Engineer: The target is a zinc-binding protein from Methanoplanus, possibly a single domain of it.

Target: MTGNYIVTCSGVSSTGKLTTQAVNVFMHRNPGIFDGHFQISKPGITKDKAFLNAGNLLVIDGCSECCALKKLSASGCRDYLHIIATDAGILKRGMEDPNYSEIELLVGEIRNCCRKNL

Starting minibinder: QSLFEQFAELFARARDKEELEEVRAAFVAALRRLLGEQGDDDEEREWLRNNYYNYYRFLYYLGRERLARQ

Modelled complex:
Amino acid sequence: MTGNYIVTCSGVSSTGKLTTQAVNVFMHRNPGIFDGHFQISKPGITKDKAFLNAGNLLVIDGCSECCALKKLSASGCRDYLHIIATDAGILKRGMEDPNYSEIELLVGEIRNCCRKNL
Amino acid sequence: QSLFEQFAELFARARDKEELEEVRAAFVAALRRLLGEQGDDDEEREWLRNNYYNYYRFLYYLGRERLARQ
Repeated sequence: MTGNYIVTCSGVSSTGKLTTQAVNVFMHRNPGIFDGHFQISKPGITKDKAFLNAGNLLVIDGCSECCALKKLSASGCRDYLHIIATDAGILKRGMEDPNYSEIELLVGEIRNCCRKNL
Repeated sequence: QSLFEQFAELFARARDKEELEEVRAAFVAALRRLLGEQGDDDEEREWLRNNYYNYYRFLYYLGRERLARQ
């Protein structure tokens, strides 16, 4: 299946929430770049037919634990692009809400990735 | 029209910061009533609560951004 898809960690930590919130903002501002968004934390996601058949993947992890990448790899061998929010200088702050500057920073990283690779 | 679709419309139509905060408070209260709070061990319910919490954060952020441009 062709198309571009985002896969987020979407955990409950500050950086996990950030992956979900930043992608929501990015896709709202940039309709048509990505055809869908999967949250790796959703129960049953690794058995979801749409997820298993999705085309090009951009994987966004909140931190270096790489929960999204690990679960993707466990579901099969697939090509992907990868962003780790903490590699961009965002700090993991327990279970706090991400602030808006962190959201904009990660949105910028997604945009840069798209510009270089799409 | 679902409850969350109704809230999305309310966030988009809020005319000022005070009205936006009223919508935010109403959403948080509704989320607590429908999905409960900490202590629910149902994995799907916990994920759903987090998902709608992130959805509210997104809608509120868009509302704040829109009003800041007026």

Where is the site?

Analyst: The binder's third helix lies across a helical face running from target K17 to R29, flanked by Q39 to P43 and by D97 to E104. All structures and outcomes here are computed, not measured. Each trial alters the parent, the best design so far.

Engineer: Binder W47 hydrogen-bonds to target Q39 and S41, Y53 to D97, and F58 rests against N24, V25 and H28. Would W47Y, Y53R and F58Y make the binder better?

Analyst: Probably not; it looks far worse. No reliable complex emerges, and the blame cannot be divided among the changes.

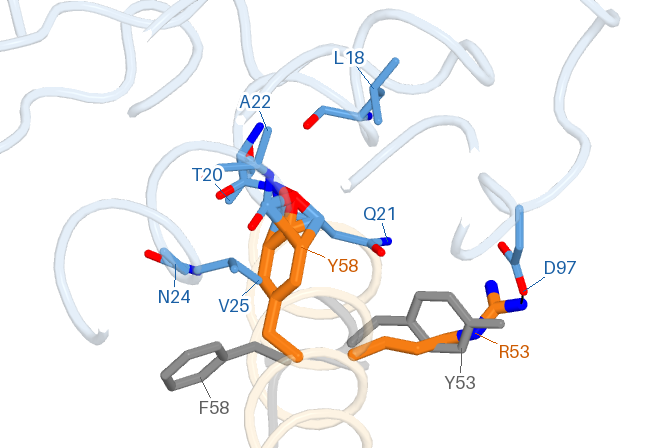
Binder changes F58Y and Y53R near target N24, V25 and D97, with old side chains gray, new ones orange and target residues blue. These views use one predicted model apiece and draw its polar contacts as dashes; the description keeps to bonds found in a majority of the models.

Engineer: Binder R57 bonds to target Q21, D97 and the P98 backbone, while F58 and L62 meet H28. What do R57Y, F58M and L62P do to complex formation?

Analyst: It is predicted to be strongly disfavoured, with no dependable placement. Proline may disrupt the binding helix.

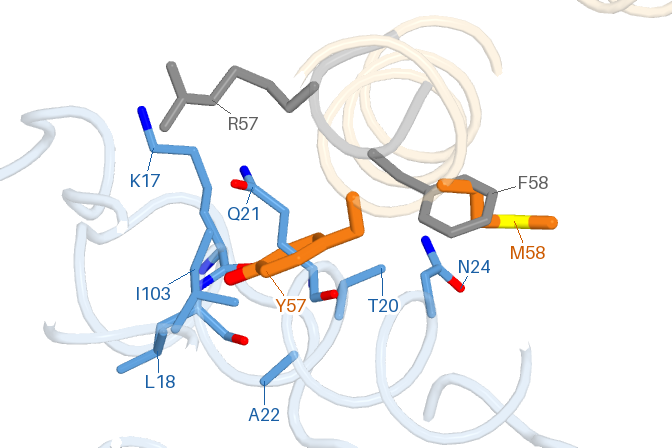
R57Y and F58M, overlaid on the parent's pose, near target Q21 and N24.

Engineer: Binder N54 and R57 hydrogen-bond to target Q21, and Y60 grazes Y100. How do N54R, R57D and Y60F change binding?

Analyst: They sharply erode predicted binding, leaving the pose uncertain. Arginine may crowd the space at 54, and aspartate could repel target D97.

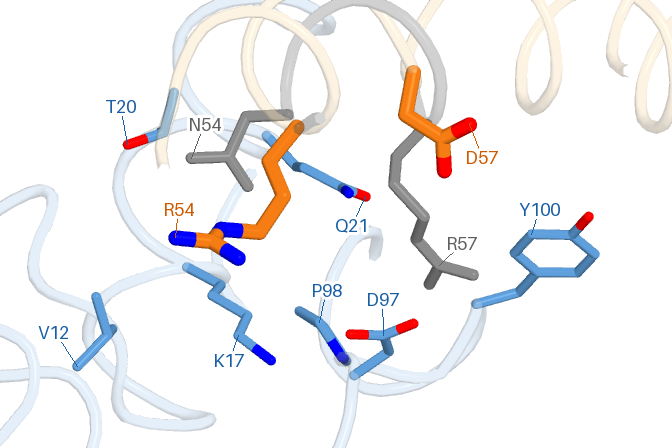
N54R and R57D near target T20, Q21 and D97.

Engineer: Binder E43 touches target P43, Y53 bonds to D97, and L62 meets H28. Are E43D, Y53K and L62M harmful or helpful?

Analyst: Neither, apparently, so the parent stays. Binder D43 and K53 make no lasting contact, while M62 reaches target V25 and H28, and Y61 gains E104. The lost contacts may be minor, or offset by these gains.

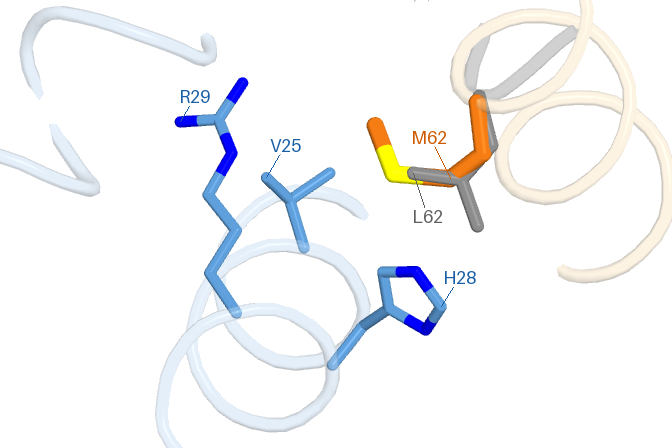
L62M beside target V25, H28 and R29.

Engineer: Binder E44 brushes target P43, N54 sits against T20 and Q21, and L62 against H28. Which way would E44F, N54A and L62T move binding?

Analyst: Far downward, by prediction, with no trustworthy pose. Alanine cannot hydrogen-bond to Q21 through its side chain, and threonine is shorter than leucine; either could matter.

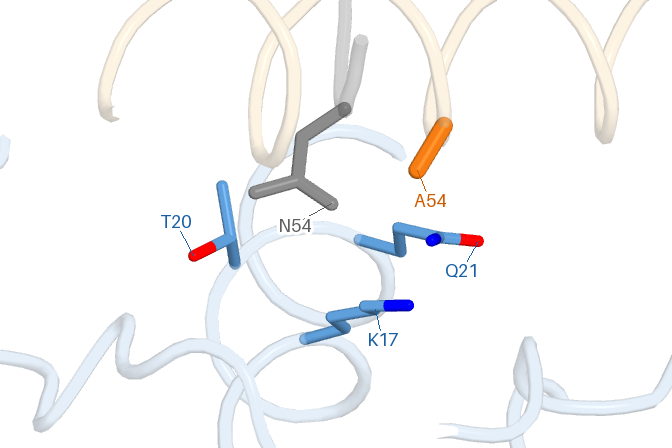
N54A near target K17, T20 and Q21.

Engineer: Binder E43 meets target P43, Y60 skims Y100, and L62 leans on H28. Can you tell me how binding shifts with E43D, Y60N and L62N?

Analyst: It is expected to drop steeply, and docking becomes unreliable. E43D was tolerated earlier, so suspicion falls on the asparagines, which are polar and relatively poor helix formers.

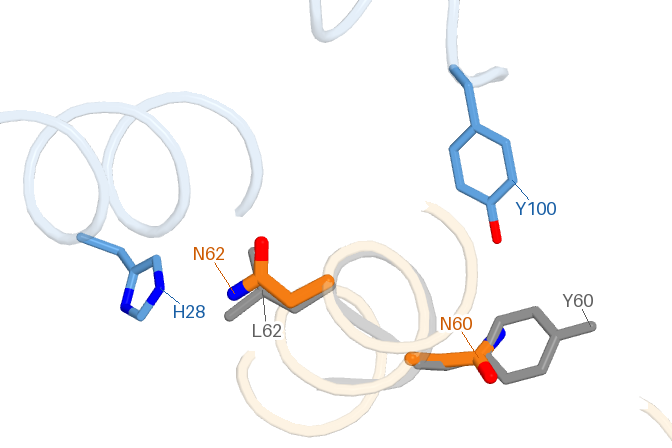
L62N and Y60N, overlaid on the parent's pose, near target H28 and Y100.

Engineer: Binder E44 grazes target P43, W47 spans Q39 and S41 to P43, and F58 covers N24, V25 and H28. Would E44Y, W47Y and F58A improve the binder?

Analyst: Probably, yes, and all three carry forward. Y44 still only grazes P43, Y47 rests on Q39, K42 and P43 without tryptophan's hydrogen bonds, and A58 meets Q21 and N24. Binder N54, L59 and Y61 gain target K17, H28 and I103, respectively. Smaller side chains may let the helix settle closer, though no change is isolated.

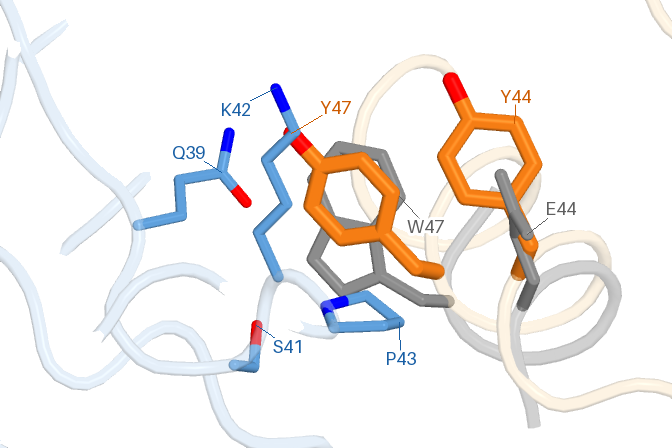
W47Y and E44Y near target Q39, K42 and P43.

Engineer: In this parent, E43 touches target P43, L62 lies against V25, H28 and R29, and E65 forms a salt bridge with R29. What is the outlook for complex formation with E43R, L62I and E65A?

Analyst: It is predicted to be heavily disfavoured, with no credible pose. Alanine cannot keep the salt bridge, and isoleucine, branched near the backbone, may fit poorly.

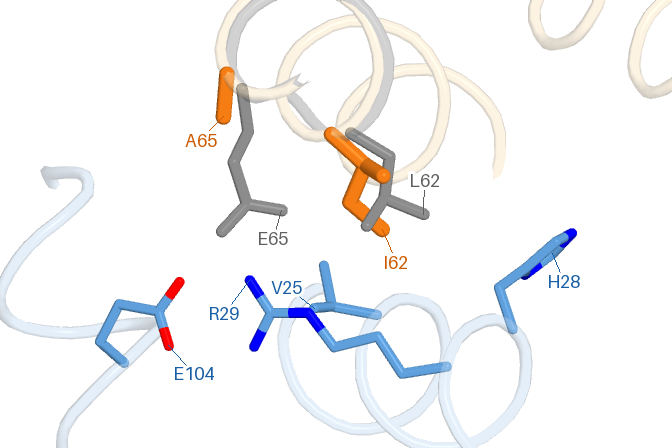
L62I and E65A, overlaid on the parent's pose, near target H28, R29 and E104.

Engineer: Binder A58 meets target Q21 and N24, Y61 contacts V25, Y100, I103 and E104, and L62 lies beside it on V25. How do A58P, Y61L and L62E affect binding?

Analyst: They severely erode it in the model, and the placement is unresolved. Proline could kink the helix, while the other changes remove a ring and put charge beside V25.

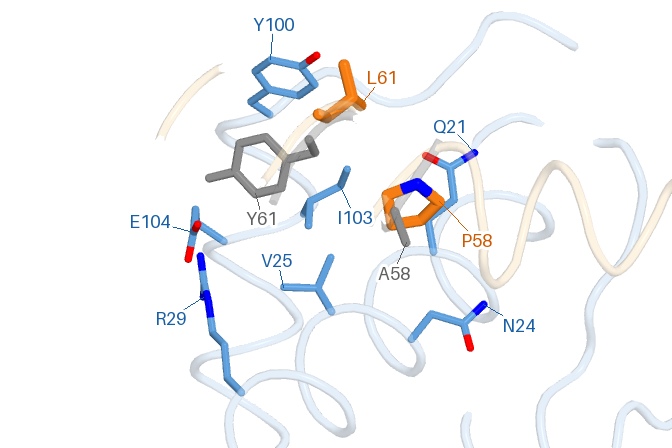
Y61L and A58P, overlaid on the parent's pose, near target N24, V25 and Y100.

Engineer: Binder F4 has no regular target contact, N51 hydrogen-bonds to target Q39, and R57 forms a salt bridge with D97. Do F4K, N51D and R57N harm or help?

Analyst: They apparently help, giving a new parent. K4 stays off the interface, D51 keeps the Q39 bond, and N57 merely brushes Q21. The contacts don't explain the gain, but the D97 salt bridge seems dispensable.

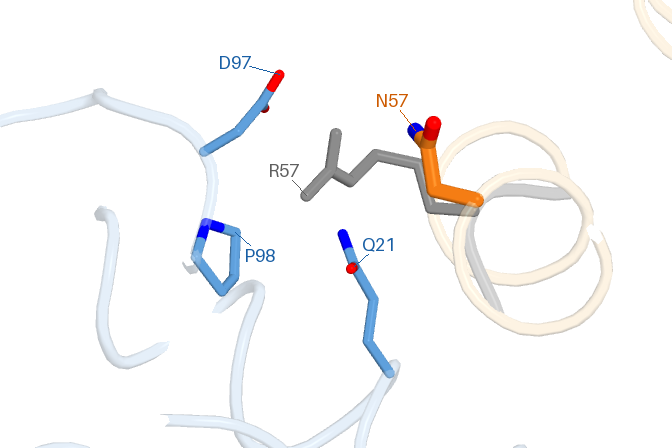
R57N near target Q21, D97 and P98.

Engineer: Binder L10 and V28 lie off the interface, and A58 meets target Q21 and N24. In what direction, if any, would L10A, V28A and A58Y move binding?

Analyst: Downward, the prediction says. Y58 reaches target N24, V25 and H28, and N50 bonds to the S10 backbone, but Y55 and L59 lose H28, and Y61 loses packing against E104. The ring may prop the helix away, or the alanines may loosen the binder's fold.

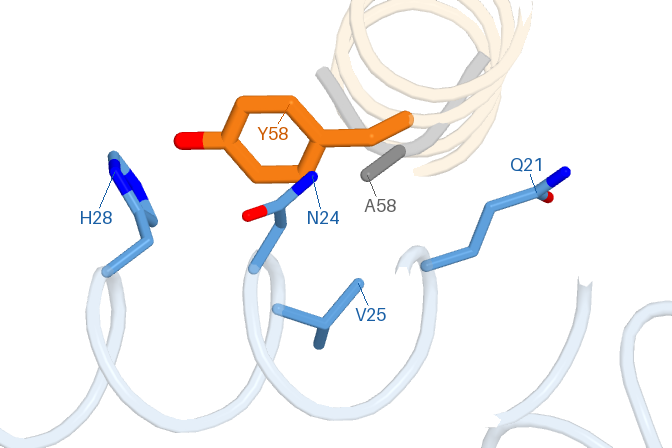
A58Y beside target N24, V25 and H28.

Engineer: Binder A8 skims target H28, while binder V28 and A29 have no stable contact. How does binding shift, if at all, with A8D, V28K and A29V?

Analyst: It is not expected to shift appreciably, so the parent stands. D8 still just skims H28 and the others stay clear, which probably explains the tolerance.

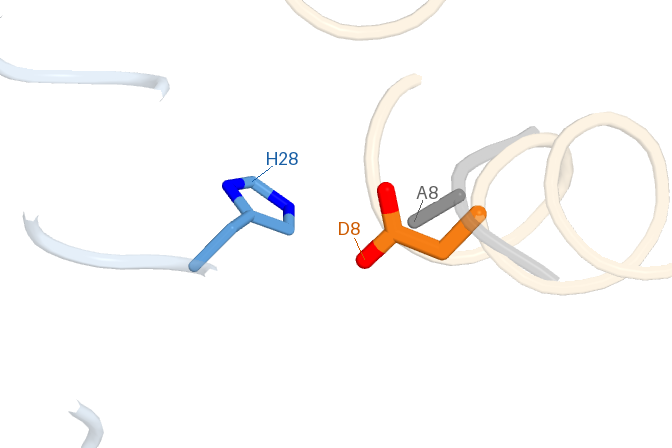
A8D near target H28.

Engineer: Binder E43 touches target P43, A58 meets Q21 and N24, and L59 rests on H28. Would E43H, A58F and L59P make a better binder?

Analyst: Probably not; it looks much worse, with no convincing complex. Proline may break the helix, and renewed bulk at 58 could add to the damage.

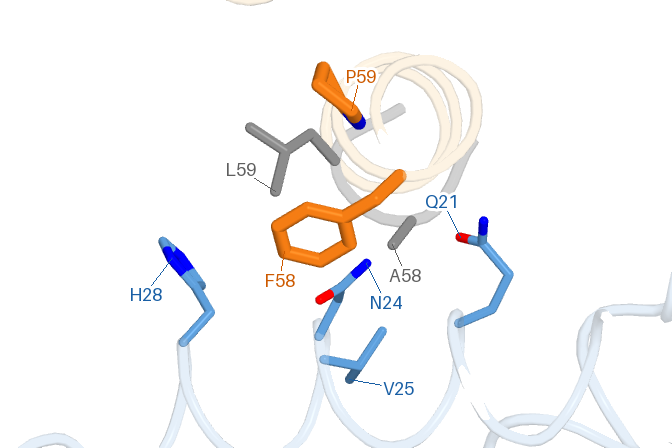
A58F and L59P near target N24, V25 and H28.

Engineer: Binder L59 contacts target H28, Y60 grazes Y100, and Y61 hydrogen-bonds to E104. Predict how L59N, Y60V and Y61H affect complex formation.

Analyst: It is predicted to be disfavoured. H61 keeps tyrosine's partners, but N59 and V60 disengage. Binder Y55 loses target H28, N54 loses K17, and Y53 trades D97 for K17. Thinner cover on H28 is a plausible cause.

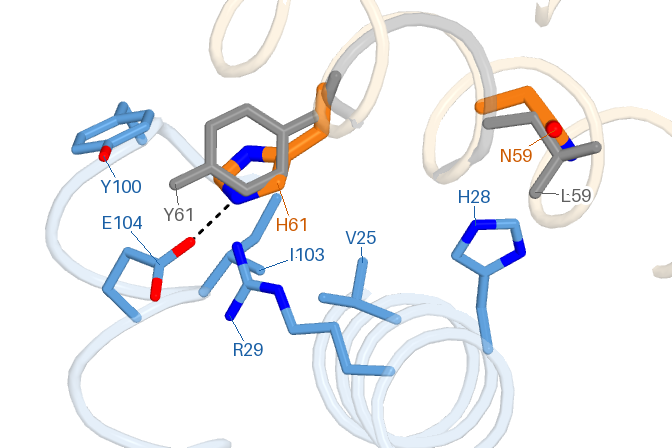
Y61H and L59N near target H28, Y100 and E104.

Engineer: Binder Y47 lies on target Q39, K42 and P43, N54 on K17, T20 and Q21, and A58 on Q21 and N24. Briefly, how do Y47W, N54S and A58Y change binding?

Analyst: They greatly erode modelled binding. W47 hydrogen-bonds to Q39 and S41, and Y58 to H28, but S54 retains only T20. Binder Y55 and L59 again lose H28, and Y61 loses I103. That repeated loss suggests tyrosine at 58 displaces its neighbours.

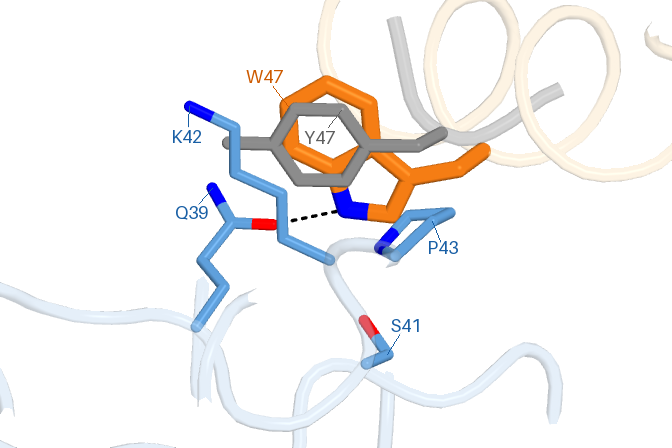
Y47W near target Q39, S41, K42 and P43.

Engineer: Binder N54 hydrogen-bonds to target Q21, N57 brushes it, and E65 pairs with R29 while lying near the like-charged E104. Are N54Q, N57I and E65K harmful or helpful?

Analyst: Harmful, by prediction. Q54 keeps the Q21 bond, I57 rests against Q21, and Y55 gains N24, but Y53 loses D97. K65 pairs with E104 yet sits near the positive R29, possibly a poor trade.

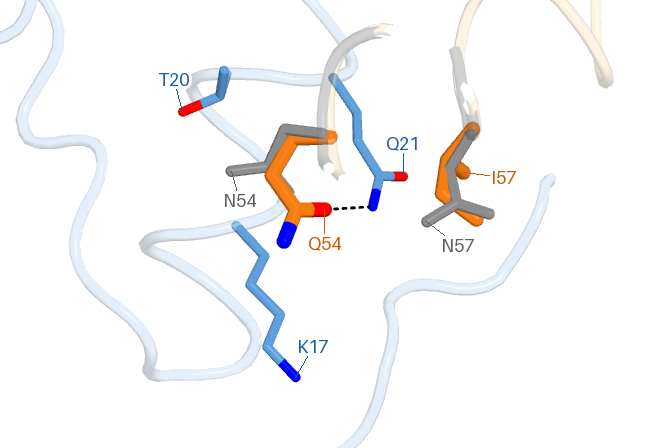
N54Q and N57I near target K17, T20 and Q21.

Engineer: Which design is best overall?

Analyst: The one carrying F4K, E44Y, W47Y, N51D, R57N and F58A. It is predicted to bind far better than the start, with a confidently modelled interface.

Final design: QSLKEQFAELFARARDKEELEEVRAAFVAALRRLLGEQGDDDEYREYLRNDYYNYYNALYYLGRERLARQ

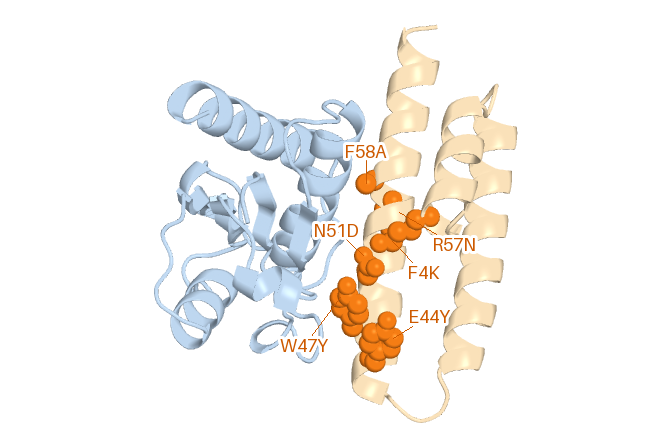
The final complex, target pale blue and binder pale orange, with changed side chains as orange spheres.

Engineer: What does this target want from a binder?

Analyst: The predictions favour an unbroken helix with tyrosine at 47 against target Q39, K42 and P43, a hydrogen-bonding side chain at 51 for Q39, and asparagine at 54 for Q21. They favour little bulk at 58, with Y55 and L59 covering target H28. Farther along, they favour tyrosine at 61 against V25, Y100, I103 and E104, leucine or perhaps methionine at 62, and glutamate at 65 for R29.

They argue against prolines in this helix, large side chains at 58, and polar or beta-branched ones at 62. Because the changes came in groups, each preference remains an inference.